Designing an antibody Fv against a Vagococcus lutrae SH3 domain-containing protein

This site on the SH3 domain-containing protein from Vagococcus lutrae posed a problem of mixed chemistry. Its strands were rich in lysine, while its loops offered amides, prolines and tyrosines. A binder had to cover nonpolar surface while replacing the water it stripped from charged and polar groups. All structures and outcomes here came from computation, with designs judged by predicted interface scores instead of measured affinities.

Target sequence: MPSKPETSKPQPAPSGWYAEKARFKSNQGNEPIMILDRVPNGKIIGKIYPGDKVKYDAVKHEDGYVWIRQTRSKGYGDIAIGKDNGVKRTESWGPCY

Starting design: VH: QVQLQQSGAELMNPGASVKISCKSTGYTSVDNAIEWVKQRPGHGLEWMGEIDISDGDTNHNEKFKGKAIFTADASSNTAYMELSSLTSEDSAVYYCARPGHEYGVLVRYWGQGTLVTVSA VL: DVLMTQTPLSLPVSLGDQASISCRSSQTLLDSNGISFLEWYLQKPGQSPKLLIYKVSNRASGVPDRVSGSGSGTDFTLKISRVEAEDLGVYYCFQDDLESLTFGGGTKLEIK

In silico complex, binder last:
Amino acid sequence: MPSKPETSKPQPAPSGWYAEKARFKSNQGNEPIMILDRVPNGKIIGKIYPGDKVKYDAVKHEDGYVWIRQTRSKGYGDIAIGKDNGVKRTESWGPCY
Amino acid sequence: QVQLQQSGAELMNPGASVKISCKSTGYTSVDNAIEWVKQRPGHGLEWMGEIDISDGDTNHNEKFKGKAIFTADASSNTAYMELSSLTSEDSAVYYCARPGHEYGVLVRYWGQGTLVTVSA
Amino acid sequence: DVLMTQTPLSLPVSLGDQASISCRSSQTLLDSNGISFLEWYLQKPGQSPKLLIYKVSNRASGVPDRVSGSGSGTDFTLKISRVEAEDLGVYYCFQDDLESLTFGGGTKLEIK
């Protein structure tokens, strides 16, 4: 699925942010994915659409989702890229590469 | 309104180097990539590589490693491509392009092109 | 790398004709969620390429209904139902499979 080495085998998902530098390309149907300024309790600051690519430098498992973090000149952009069950990813909304 | 403005045409001697600029205005996407595309007469379009304008990270089509060097100035929103050791094979129009959110398209917005002519 | 082969290389038409352009990839363009990032561009003389079709069959904003895309897997087609002067130029297909980014060789639509 992702081209990057899998970091969650056979361990539970980390509770905080962990480093992973890669790109995500959305292929989730026709639906946009919201960009939040933080997770949890963030506000929507933008969207990505199917086919959009985002470079990221961290990953977090929170509230049943897998989140990637794009570091910005001021703050962050956090984007859900799939679902998880607290241990591993259960649904993917696009490849990481 | 997104606009990519490229530097003007260049007439170069074989063996020289040339540096082409691409300045973005009106671009609001989260994607900081600038794509570079080569078009030789009669040979169509060829993707050369890309640069992240915010941090200078690059990705090359393997064919163009050693020929093209990508750099950027984030403060002026300008990307540069330098071509070295010019030969007649480098005579082409070179485009910069940027992704568009609305369609998920890598080369949605295009500069006007920069003609490089390498004399015989 | 994924090779993109367009046919024909040149397509002479009269205004009002139907035009059909083929693009074939060297391997399937279906990704893990059944999406193909296959696009069509038109380059008019002296201009930069302009997007016509994305994800095989979706028209970009401002592209008239007479322009349509179809296909799947490795075989893709662009059709123009009634060619007008503004349709003349070179058509390119393009694919993004994450590992390679490739244009087809182009098809020149011209009056004859």

Numbering is sequential along each chain. H: and L: mark the binder's heavy and light chains, and unprefixed residues belong to the target. Each trial modified the parent, the best design up to that point.

Trial 1. L:p.Ile35Thr + L:p.Lys55Asp changed a CDR-L1 isoleucine resting against Asn27 and a CDR-L2 lysine grazing Gly29, Asn30 and Pro50. The variant was predicted to bind more weakly, so the starting design remained the parent. No reliable pose emerged. Reduced nonpolar packing or the charge reversal could have been responsible.

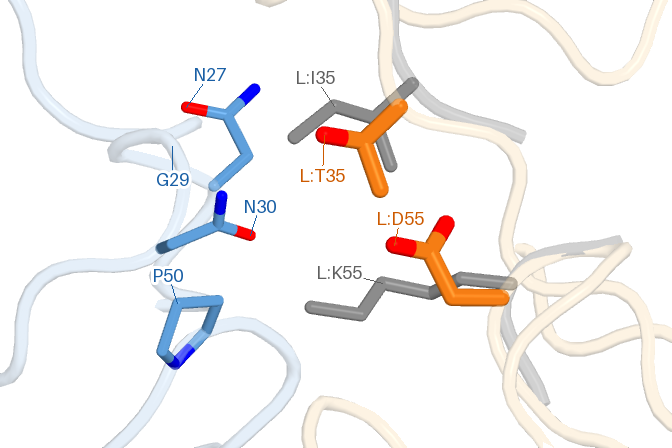
L:p.Ile35Thr + L:p.Lys55Asp are overlaid on the parent's pose, with old side chains gray, new ones orange, and target Asn27, Gly29, Asn30 and Pro50 blue. These views use one predicted model apiece and draw its polar contacts as dashes; the text goes by what most predictions agree on, which may be fewer bonds.

Trial 2. H:p.Gly104Tyr + L:p.Phe37Tyr altered a CDR-H3 glycine skimming Pro50, Gly51 and Asp52, and a CDR-L1 ring lying against Lys25, Asn27, Pro50 and Gly51. The pair was inferior by the score and was dropped. Its placement was uncertain, but an added ring and hydroxyl may have crowded the same target turn.

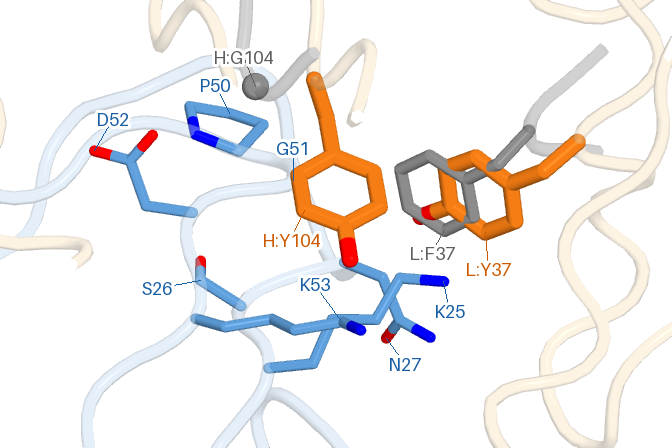
H:p.Gly104Tyr + L:p.Phe37Tyr appear with target Lys25, Asn27, Pro50, Gly51 and Asp52.

Trial 3. H:p.Leu106Ile + L:p.Leu101Ile exchanged leucines in CDR-H3 and CDR-L3, both in marginal contact with Lys53. Predicted binding weakened, and the parent stayed. New contacts could not be assigned. Isoleucine matches leucine in size but branches nearer the backbone, which might have disturbed either loop.

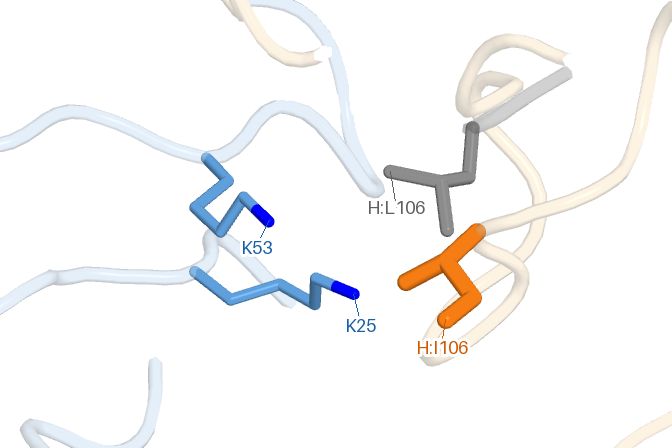
H:p.Leu106Ile is shown with target Lys25 and Lys53.

Trial 4. H:p.Asp52Arg + H:p.Tyr103Ala replaced a CDR-H2 aspartate salt-bridged to target Lys55 and a CDR-H3 tyrosine brushing Pro50. By the score, the result was inferior, and it was discarded. Although no pose was dependable, putting arginine beside lysine plausibly turned attraction into repulsion. The effect of removing the ring could not be separated.

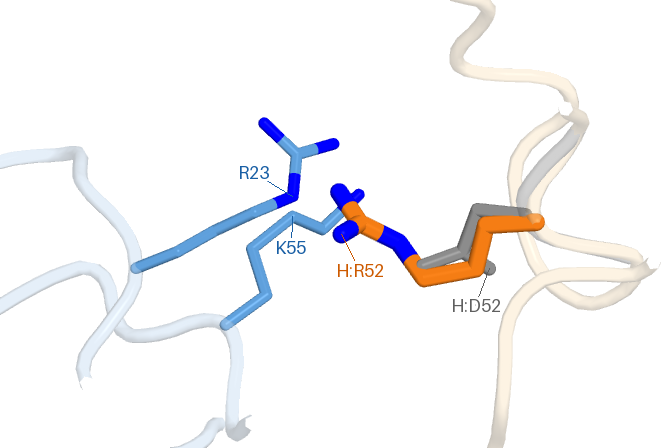
H:p.Asp52Arg is laid onto the parent's pose beside target Arg23 and Lys55.

Trial 5. H:p.Asp55Thr + L:p.Asn33Ser changed another CDR-H2 salt-bridge partner of target Lys55 and a CDR-L1 amide hydrogen-bonded to Asn27. This design was predicted to bind more weakly and was set aside. Its geometry remained unresolved. Threonine lacks the charge, and serine may have been too short to keep the hydrogen bond.

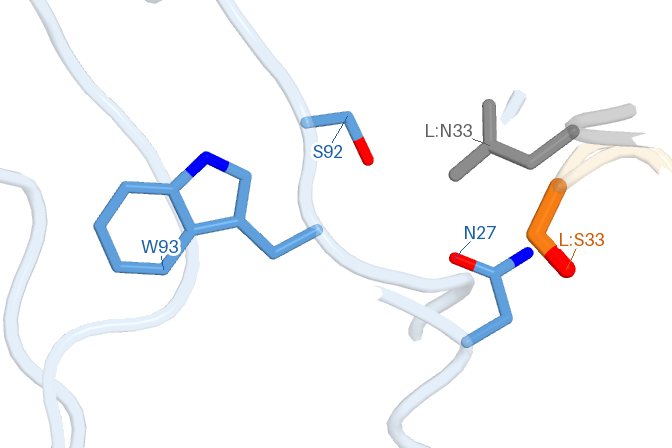
L:p.Asn33Ser is superimposed on the parent's pose with target Asn27, Ser92 and Trp93.

Trial 6. H:p.Asp31His + L:p.Ile35Thr altered a CDR-H1 acid at the fringe of Lys53 and the isoleucine against Asn27. The variant proved inferior by the score, leaving the parent in place. It had no convincing pose. Threonine at L:35 had now featured in two weaker predictions, which suggested a cost without isolating it.

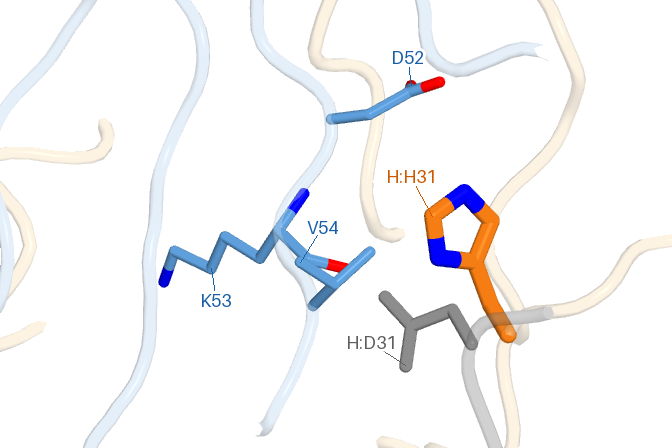
H:p.Asp31His appears with target Asp52, Lys53 and Val54.

Trial 7. H:p.Leu106Tyr + L:p.Leu98Trp enlarged the heavy-chain leucine near Lys53 and a CDR-L3 leucine nestled against Lys25, Pro95 and Tyr97. Weaker binding was predicted, and neither substitution was kept. The complex could not be modelled reliably, though either ring may have exceeded the available space.

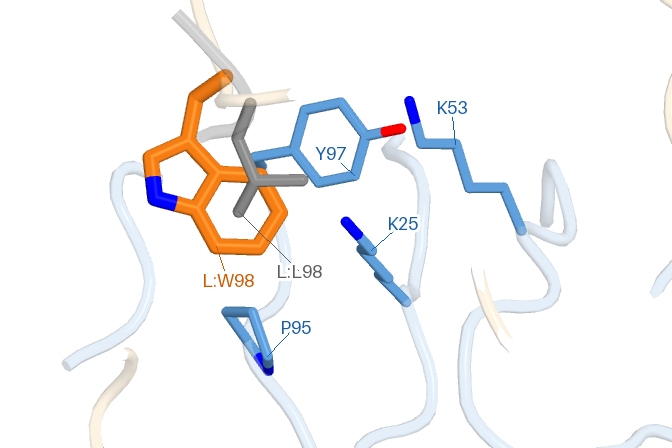
L:p.Leu98Trp is overlaid on the parent's pose among target Lys25, Lys53, Pro95 and Tyr97.

Trial 8. H:p.Val30Met + L:p.Phe37Gln replaced a CDR-H1 valine, which touched target Ile35 and made a backbone hydrogen bond with Gln70, and the phenylalanine spanning Lys25, Asn27, Pro50 and Gly51. The parent was superior by the score and was retained. The variant's contacts were unclear. Flexible, polar glutamine may have replaced a flat ring poorly, or methionine may have been too long.

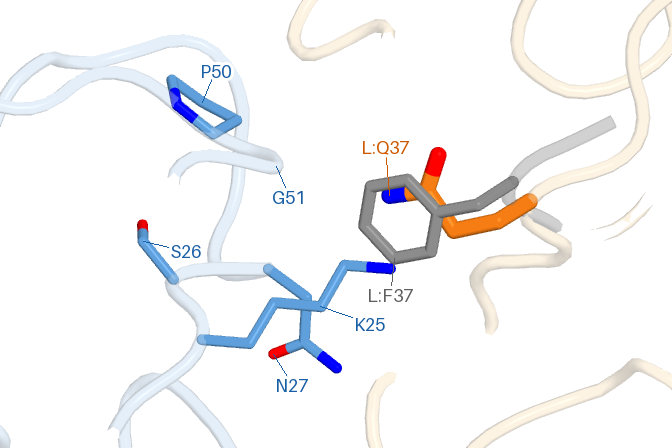
L:p.Phe37Gln is drawn with target Lys25, Ser26, Asn27, Pro50 and Gly51.

Trial 9. H:p.His101Asn + L:p.Asp96Glu changed a CDR-H3 histidine that lay against Tyr49 and hydrogen-bonded to target Asp52, and a CDR-L3 aspartate bridging Lys25 and Lys53. The pair was predicted to bind more weakly and went no further. No trustworthy pose was found. Losing the ring may have cost packing, while glutamate's extra methylene could have misplaced an otherwise suitable charge.

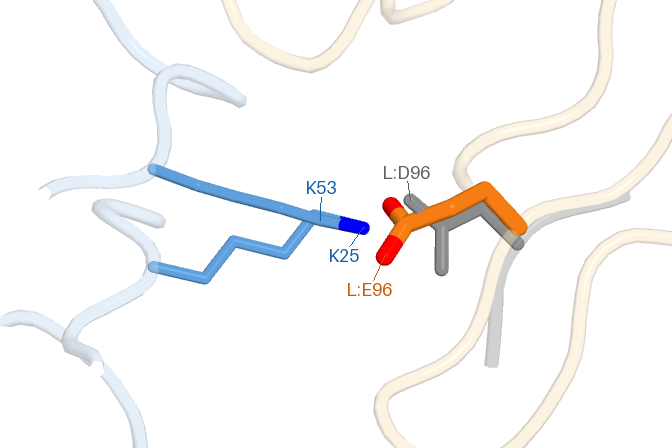
L:p.Asp96Glu is laid onto the parent's pose with target Lys25 and Lys53.

Trial 10. L:p.Ser32Pro + L:p.Leu98Glu altered a CDR-L1 serine lightly touching Asn27 and the leucine against Lys25, Pro95 and Tyr97. Inferior by the score, the design was dropped. Its arrangement was uncertain. Proline could have distorted the loop, and glutamate may have suited the target's rings poorly despite the nearby lysine.

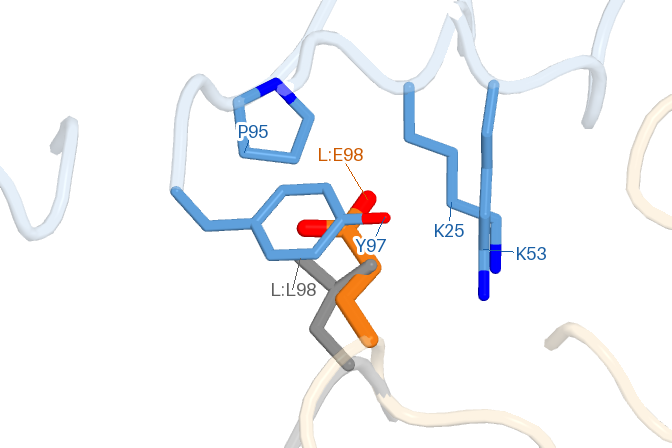
L:p.Leu98Glu is superimposed on the parent's pose near target Lys25, Lys53, Pro95 and Tyr97.

Trial 11. H:p.Ser54Glu + L:p.Asn33Asp replaced a CDR-H2 serine without consistent target contact and the amide bonded to Asn27. The variant was expected to bind more weakly, so the parent stood. No firm contacts could be read. Aspartate's side chain normally cannot donate a hydrogen bond, which may have mattered more than adding negative charge near a basic site.

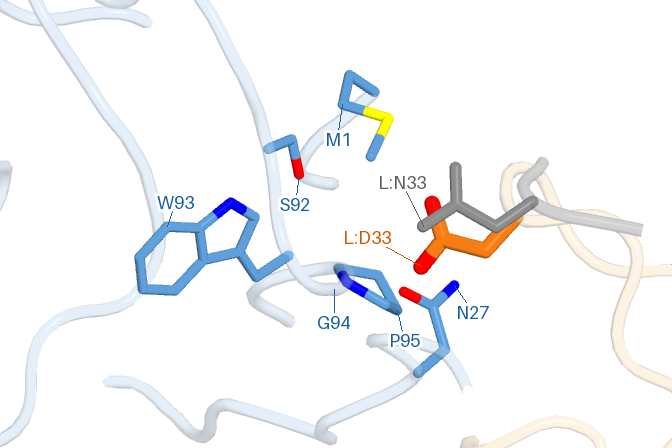
L:p.Asn33Asp is overlaid on the parent's pose with target Asn27, Ser92, Trp93, Gly94 and Pro95.

Trial 12. L:p.Asp31Glu + L:p.Ile35Met lengthened two CDR-L1 partners of Asn27, the first hydrogen-bonding and the second packing. The score marked this pair as inferior, and it was not adopted. The pose was unreliable, but longer, more flexible side chains may have fitted less neatly around Asn27.

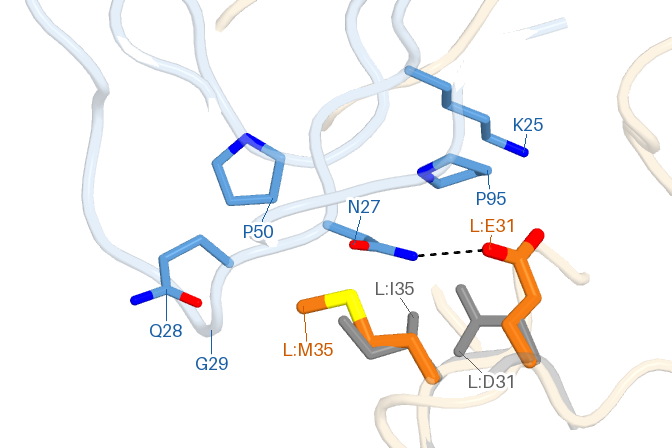
L:p.Asp31Glu + L:p.Ile35Met appear with target Lys25, Asn27, Gln28, Gly29, Pro50 and Pro95.

Trial 13. H:p.Val30Thr + H:p.His101Ser changed the valine by target Ile35 and Gln70 and the histidine against target Tyr49 and Asp52. Binding was predicted to weaken, and both substitutions were discarded. No binding mode was established. Threonine preserves valine's shape but adds polarity, and serine lacks histidine's reach, so either could have eroded packing.

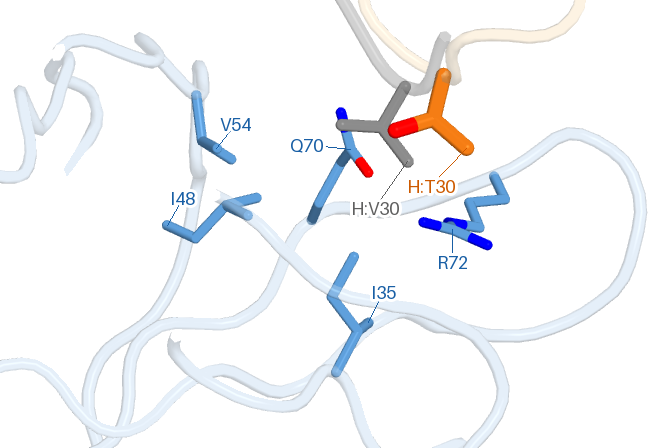
H:p.Val30Thr is laid onto the parent's pose among target Ile35, Ile48, Val54, Gln70 and Arg72.

Trial 14. H:p.Asp52Ser + L:p.Leu101Ile replaced an acid paired with target Lys55 and a leucine grazing Lys53. The variant was inferior by the score, and the starting design remained the parent. New contacts were indeterminate. Loss of the salt bridge would fit both this result and trial 4, although the isoleucine had also appeared in trial 3.

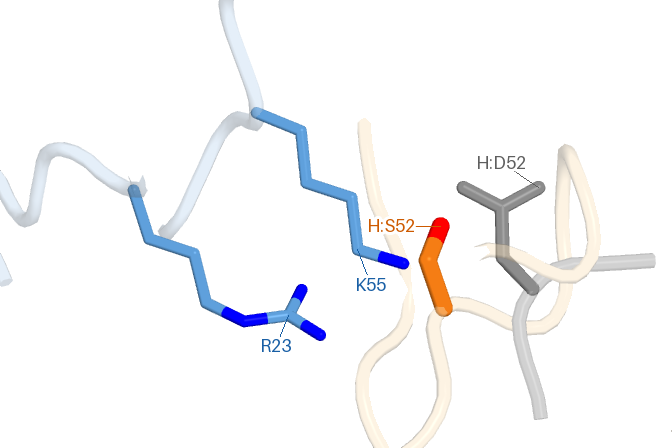
H:p.Asp52Ser is shown with target Arg23 and Lys55.

Trial 15. H:p.Gly104Ala + L:p.Lys55Arg altered the glycine skimming Pro50, Gly51 and Asp52, and the lysine brushing Gly29, Asn30 and Pro50. This design was predicted to bind more tightly and became the parent. H:Ala104 packed against target Tyr49, Gly51 and Asp52, while L:Arg55 lay against Pro50 and hydrogen-bonded to its backbone. Elsewhere, L:Leu98 gained a backbone hydrogen bond with Lys53, and L:Glu99 met Tyr97. A methyl group may have filled a gap too small for the tyrosine of trial 2, and arginine offered reach and hydrogen-bond donors absent from the aspartate of trial 1. Neither substitution could be credited alone.

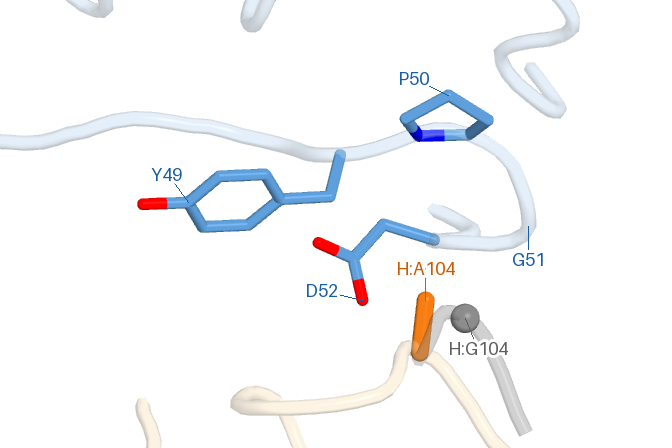
H:p.Gly104Ala is drawn with target Tyr49, Pro50, Gly51 and Asp52.

Trial 16. H:p.Pro99Glu + H:p.Tyr103His changed two CDR-H3 residues, a proline without persistent target contact and the tyrosine brushing Pro50. The variant was far superior by the score, and both substitutions were kept. H:Glu99 only grazed Gly51, and H:His103 had no stable target partner. H:Val30 gained packing against Ile48 and Val54 and recovered its backbone hydrogen bond with Gln70, while H:Ala104 lost its packing against target Gly51 and Asp52. The new residues' own contacts did not explain so large a gain. One or both may have reshaped the loop and let the heavy chain settle differently.

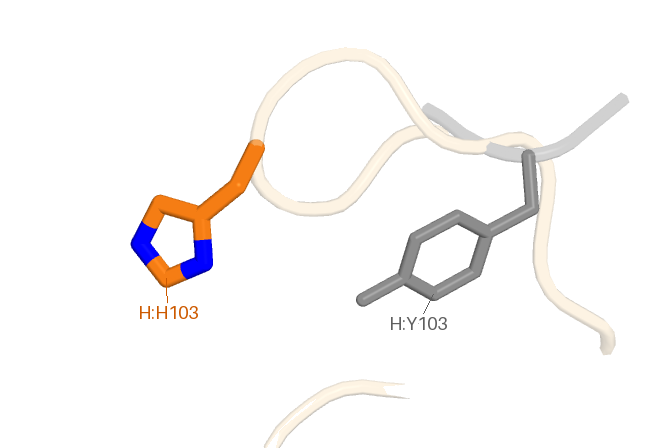
H:p.Tyr103His is shown with the earlier binder laid onto the new pose and no target residue close enough to draw.

The best design overall came from trial 16 and carried H:p.Pro99Glu + H:p.Tyr103His + H:p.Gly104Ala + L:p.Lys55Arg. It was predicted to bind far more tightly than the starting design, with moderate confidence in its modelled interface.

Final design: VH: QVQLQQSGAELMNPGASVKISCKSTGYTSVDNAIEWVKQRPGHGLEWMGEIDISDGDTNHNEKFKGKAIFTADASSNTAYMELSSLTSEDSAVYYCAREGHEHAVLVRYWGQGTLVTVSA VL: DVLMTQTPLSLPVSLGDQASISCRSSQTLLDSNGISFLEWYLQKPGQSPKLLIYRVSNRASGVPDRVSGSGSGTDFTLKISRVEAEDLGVYYCFQDDLESLTFGGGTKLEIK

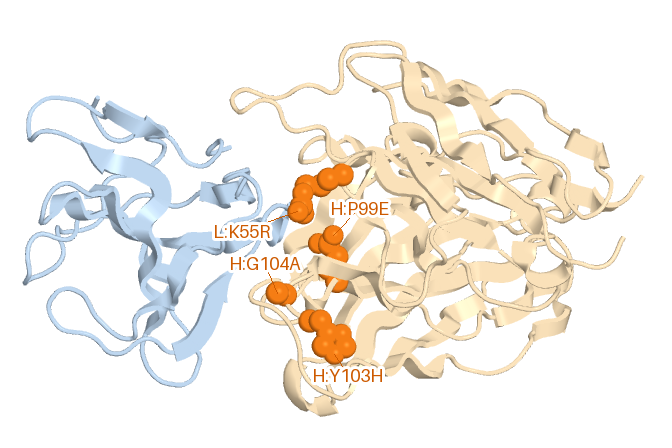
The whole final complex shows the target in pale blue, the binder in pale orange, and side chains differing from the start as orange spheres.

The predictions favored acids facing the target's basic strands: H:Asp52, H:Asp55 and H:Asp57 around Lys55, H:Asp57 and L:Glu99 at Arg23, and L:Asp96 between Lys25 and Lys53. Around Asn27 they favored compact hydrogen-bonding groups, namely L:Asp31, L:Ser32 and L:Asn33, backed by nonpolar L:Ile35 and L:Phe37. Modest aliphatic residues supplied further packing, with H:Val30 at Ile48 and Val54, H:Leu106 at Gly51 and Asp52, and L:Leu98 at Pro95 and Tyr97.

Along the target's Tyr49 to Asp52 turn, the preferred set was a hydrogen-bonding ring at H:His101, a small side chain at H:Ala104, and a long donor at L:Arg55, which finally rested on Pro50 and bonded to Asn30. H:Glu99 and H:His103 were favored together, perhaps indirectly. Because substitutions came in pairs, individual cautions remained tentative, but the predictions argued against removing paired acids, adding bulky aromatics, making nonpolar contacts polar, or lengthening side chains that already made good contacts.